Tuning a nanobody against ribosomal protein uL29

The target is uL29, a protein of the large ribosomal subunit of Saccharolobus solfataricus.

Target sequence: MTVDPEELRKMETGDLLKKLDELKLELIKLRVQSRMGTLKNTASIRNTRKDIARILTVLSEKKKVKREKVENK

Starting nanobody: QVQLQESGGGSVQPGGSLTLSCAASGYTSSIIVMGWFRQAPGKENEGVAAIFTINDSTTYADSVKGRFTISRDNAKDTVYLRMNSLKPEDTAIYYCASIGDNNDGDRDFRYWGQGTQVTVSS

The site is mostly helical. Its hydrophobic residues, including Leu25, Ile28, Val32 and Met36, lie among lysines and arginines. Numbering is sequential along each chain and follows no antibody scheme.

At the start, the binder's Ile32 and Val33 (CDR1), Phe52 and Ile54 (CDR2), Arg107 and Phe109 (CDR3) and framework Phe37 touch this surface. Each variant is built on and compared with the parent sequence, meaning the best design so far. All structures and binding changes here are computed, with nothing measured in the lab.

Q: Would I32L, V33L, I54R and F109Q together leave binding unaffected?

A: No, predicted binding drops. The original residues touch target Ile28, Val32, Leu25 and Arg35, respectively. The variant has no reliable pose, and no single swap can be blamed.

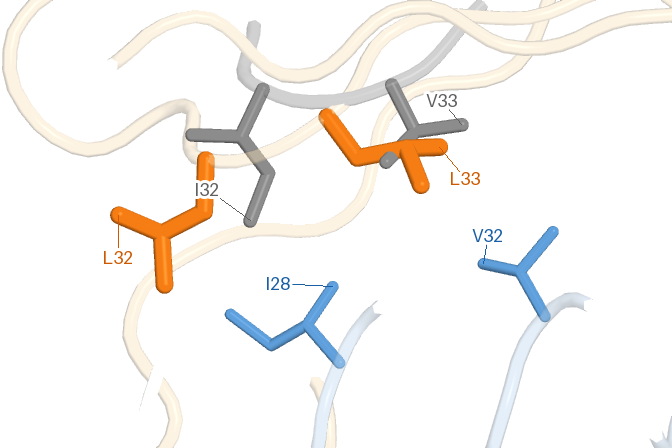
V33L and I32L beside target Ile28 and Val32, with old side chains gray, new ones orange and target residues blue. Dashes in these pictures mark polar contacts in a single prediction; a bond that most other predictions lack is treated as absent in the text.

Q: How does F52W affect affinity?

A: Predicted affinity is about the same. Binder Phe52 rests against target Ile28, Lys29 and Val32, while tryptophan keeps only Lys29. A larger ring seems tolerated, but the parent sequence stays.

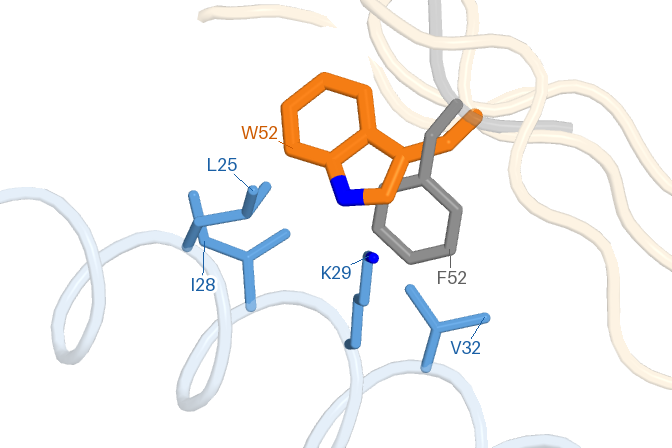
F52W near target Leu25, Ile28, Lys29 and Val32.

Q: Which way, if any, does F52S move binding?

A: Downward: modelled binding deteriorates, and no dependable pose emerges. Serine is probably too small and polar to replace the ring against target Ile28, Lys29 and Val32.

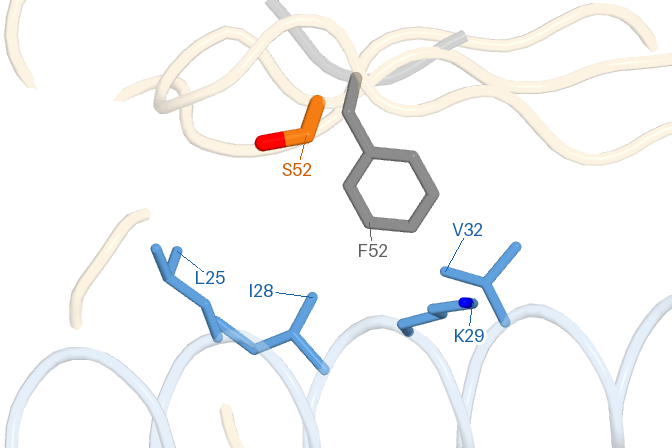
F52S near target Leu25, Ile28, Lys29 and Val32.

Q: Would F52Y, G105P, D106E and R107E leave binding unchanged?

A: No, predicted binding rises. Binder Tyr52 touches target Lys29 and Val32 and hydrogen-bonds to the Lys29 backbone. In CDR3, two previously unengaged positions join in: Pro105 lies against target Lys24, Leu27 and Ile28, and Glu106 forms salt bridges with target Arg31 and Arg49.

Binder position 107 gives up target Ile28 and, like Glu106, makes a backbone hydrogen bond to Arg31, while binder Phe109 leaves target Arg35. A more acidic loop plausibly suits these arginines, though no swap is isolated. All four carry forward.

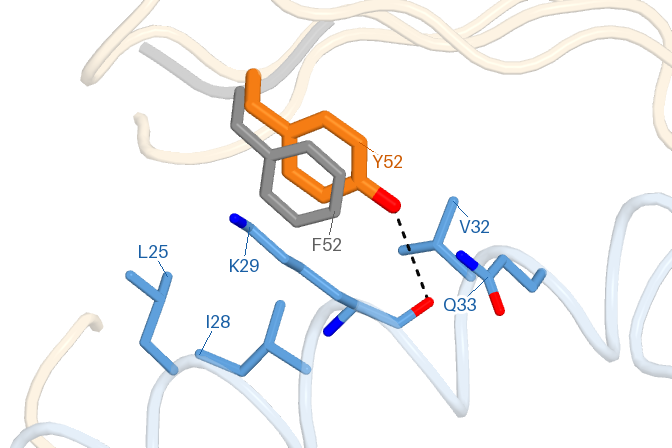
F52Y near target Leu25, Ile28, Lys29, Val32 and Gln33.

Q: What does F109I do to affinity?

A: Predicted affinity falls sharply. In the parent sequence, Phe109 now sits on target Val32. Isoleucine leaves the pose uncertain, suggesting that hydrophobicity alone is insufficient.

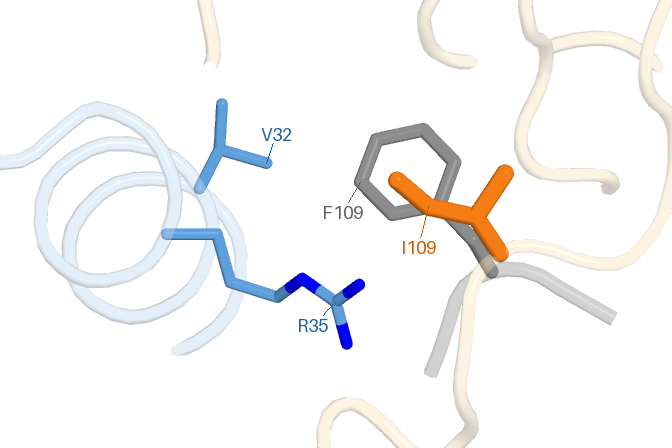
F109I beside target Val32 and Arg35.

Q: In which direction, if any, does D108Y shift binding?

A: Downward, by prediction, with no trustworthy pose. Binder Asp108 in CDR3 forms a salt bridge with target Arg35. Losing that charge, or adding tyrosine's bulk, may be responsible.

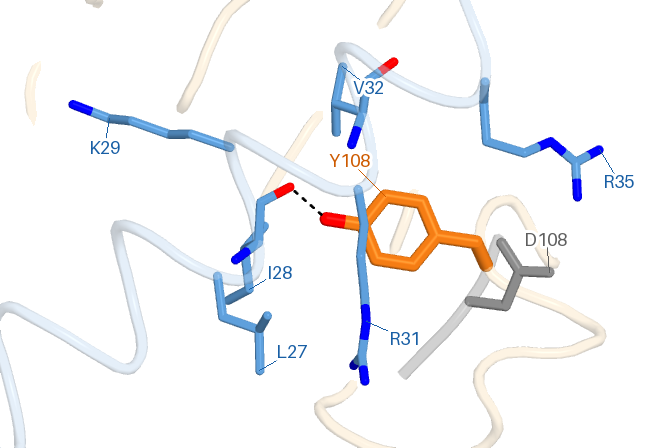
D108Y with nearby target residues, including Arg31, Val32 and Arg35.

Q: Is it true that F109E would leave binding unaffected?

A: No, computed binding drops steeply, and the binder cannot be placed reliably. A charged carboxylate is probably a poor substitute for a ring against target Val32.

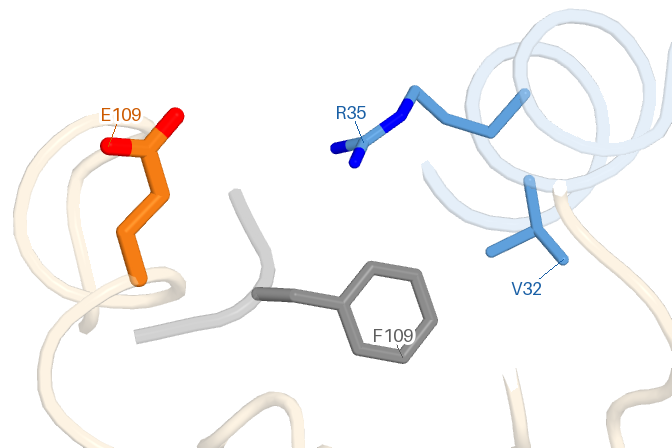
F109E laid onto the parent's pose, beside target Val32 and Arg35.

Q: How do G100L and F109W together affect affinity?

A: Predicted affinity increases, and both swaps are kept. Binder Trp109 holds the contact with target Val32, while CDR3 position 100 has no steady contact before or after. Binder Asp108 moves its salt bridge from target Arg35 to Arg31. Framework Asn45 gains a hydrogen bond to target Arg35, and the binder's Pro105 backbone gains one to Arg31. Either swap could drive this rearrangement.

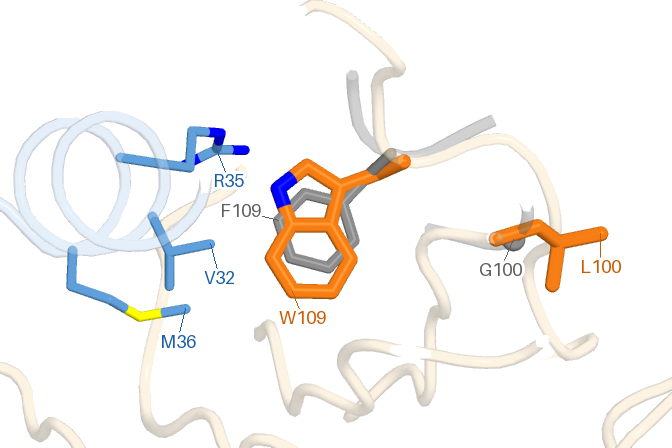
F109W and G100L with target Val32, Arg35 and Met36.

Q: Which way, if any, does V33F move binding?

A: Upward: modelled binding improves, and the swap joins the parent sequence. Binder Val33 reaches only target Val32, whereas phenylalanine also covers Ile28 and Lys29, probably filling the space better. Binder Thr59 gains target Met36, and binder Tyr52 gains Leu25 but loses Val32 and its hydrogen bond to Lys29.

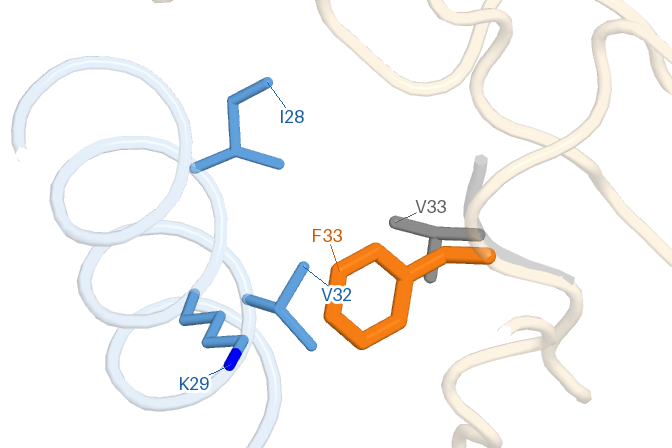
V33F beside target Ile28, Lys29 and Val32.

Q: Would N103Q leave binding unchanged?

A: No, predicted binding rises, and the swap is retained. This CDR3 residue only grazes the target, at Lys24 before and Ile28 after, which hardly explains the gain. Binder Pro105 regains contact with target Ile28, so the effect may be indirect.

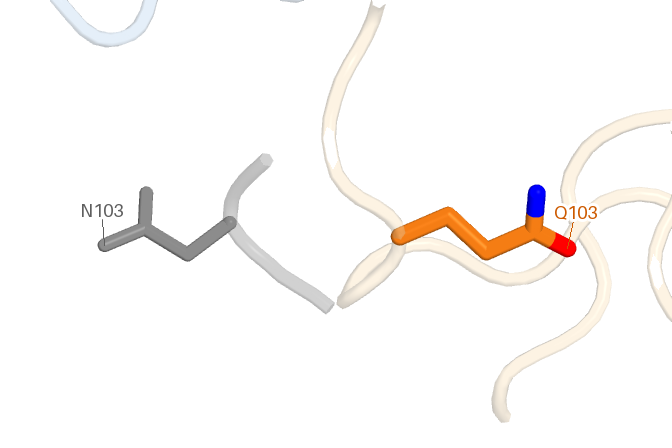
N103Q, with the old binder laid onto the new pose and no target residue close enough to draw.

Q: What do Y52H, T59G, P105R and D108S do to affinity?

A: Expected affinity decreases greatly, with no reliable pose. In the parent sequence, Tyr52 touches target Lys29, Thr59 touches target Met36 and Thr38, and Asp108 no longer has a steady partner. Replacing binder Pro105 with arginine near target Lys24 and Arg31 could cause repulsion, but the four effects cannot be separated.

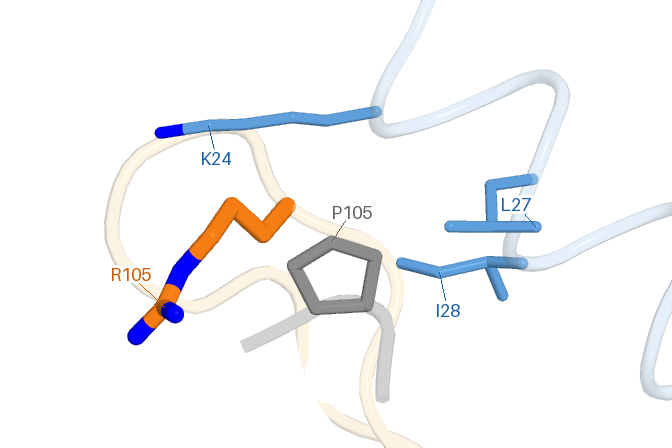
P105R laid onto the parent's pose, beside target Lys24, Leu27 and Ile28.

Q: In which direction, if any, do E106N and W109Y shift binding?

A: Far downward in the prediction, leaving the pose unresolved. Neutral asparagine cannot reproduce the salt bridges to target Arg31 and Arg49, and tyrosine offers target Val32 a smaller ring. Either or both may matter.

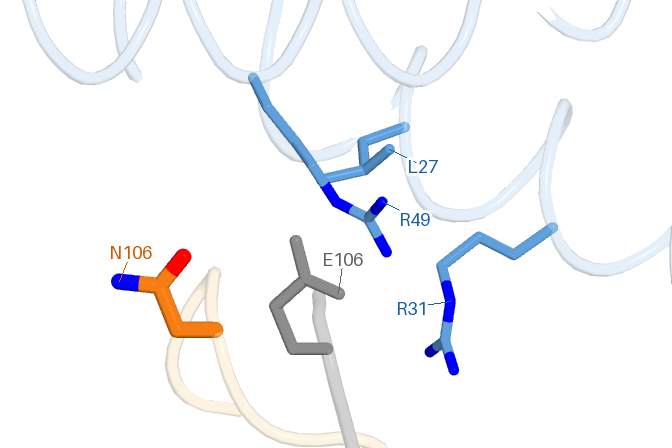
E106N laid onto the parent's pose, beside target Leu27, Arg31 and Arg49.

Q: Would P105G and W109F leave binding unaffected?

A: No, predicted binding drops heavily, and placement is uncertain. Glycine removes the ring touching target Lys24, Leu27 and Ile28 and may loosen the loop. Phenylalanine covers target Val32 in earlier designs, which casts suspicion on P105G without isolating it.

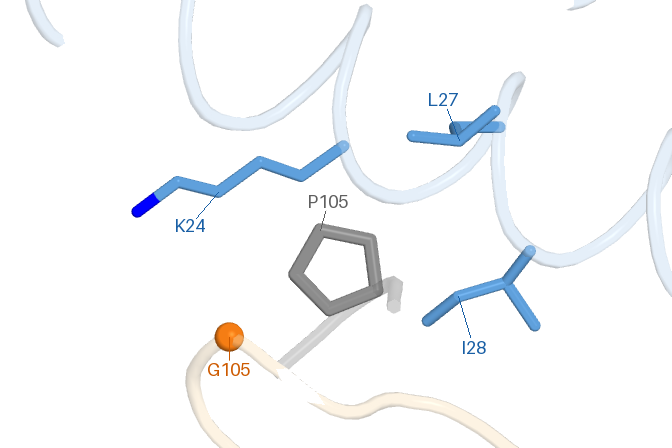
P105G laid onto the parent's pose, beside target Lys24, Leu27 and Ile28.

Q: How does W109L affect affinity?

A: Computed affinity decreases sharply, and no convincing pose appears. As with isoleucine, a branched side chain seems unable to replace an aromatic face on target Val32.

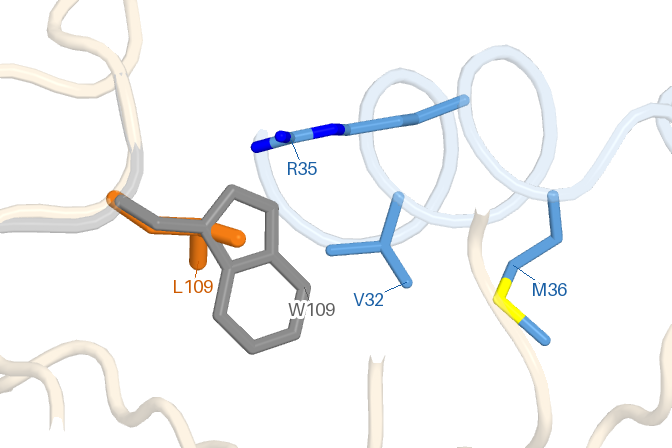
W109L beside target Val32, Arg35 and Met36.

Q: Which way, if any, does P105E move binding?

A: Downward: predicted binding deteriorates. Glutamate still touches target Lys24, Leu27 and Ile28, but the backbone hydrogen bond to Arg31 disappears. Proline may help by shaping the loop as well as filling space.

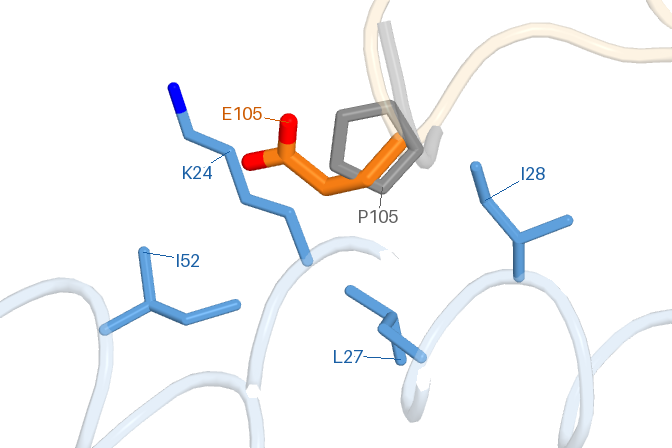
P105E near target Lys24, Leu27, Ile28 and Ile52.

Q: Would F33I, I99D, P105L and E106F leave binding unchanged?

A: No, modelled binding drops greatly. Binder Ile33 keeps only target Val32, and CDR3 position 99 loses target Ile28. Binder Leu105 retains the backbone bond to target Arg31 but shifts its packing to target Ile52. Binder Phe106 touches target Arg49 with neither the salt bridges nor the backbone bond. Other contacts rearrange too, and a new backbone bond from binder Gly47 to target Arg35 apparently cannot offset the combined losses.

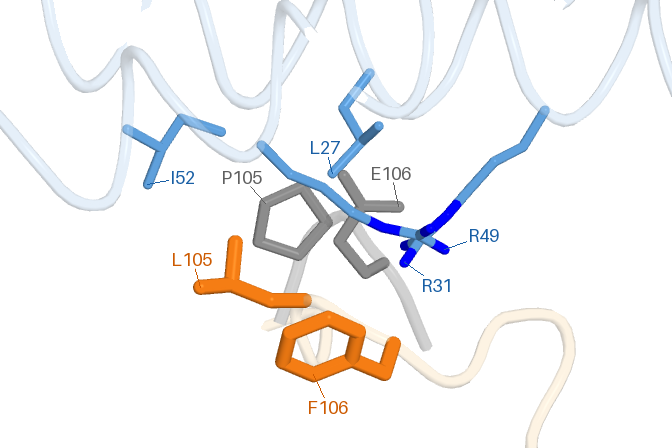
P105L and E106F near target Leu27, Arg31, Arg49 and Ile52, with the old binder laid onto the new pose.

The best design carries V33F, F52Y, G100L, N103Q, G105P, D106E, R107E and F109W. Its predicted binding is far better than the starting nanobody's, with moderate confidence in the modelled interface.

Final sequence: QVQLQESGGGSVQPGGSLTLSCAASGYTSSIIFMGWFRQAPGKENEGVAAIYTINDSTTYADSVKGRFTISRDNAKDTVYLRMNSLKPEDTAIYYCASILDNQDPEEDWRYWGQGTQVTVSS

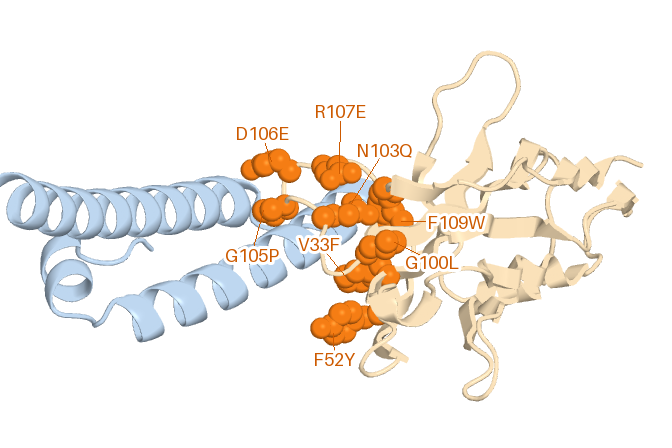
The final complex, with the target pale blue, the binder pale orange and side chains that differ from the start as orange spheres.

The predictions favor aromatic side chains at binder positions 33, 52 and 109, covering target Ile28, Lys29 and Val32, supported by binder Ile32 and Ile99. They favor proline at binder position 105, against target Lys24, Leu27 and Ile28, and glutamine at binder position 103 for less clear reasons. Binder Glu106 pairs with target Arg31 and Arg49, although it is never tested alone. Binder Phe37, Asn45 and Thr59 complete the interface around target Arg35, Met36 and Thr38.

In the binder, the predictions disfavor aliphatic or acidic residues at 109, serine at 52, glutamate at 105, tyrosine at 108, and combinations that remove the charge at 106. Overall, they point to rings over the target's hydrophobic patch and a proline-stiffened, acidic CDR3 beside its arginines.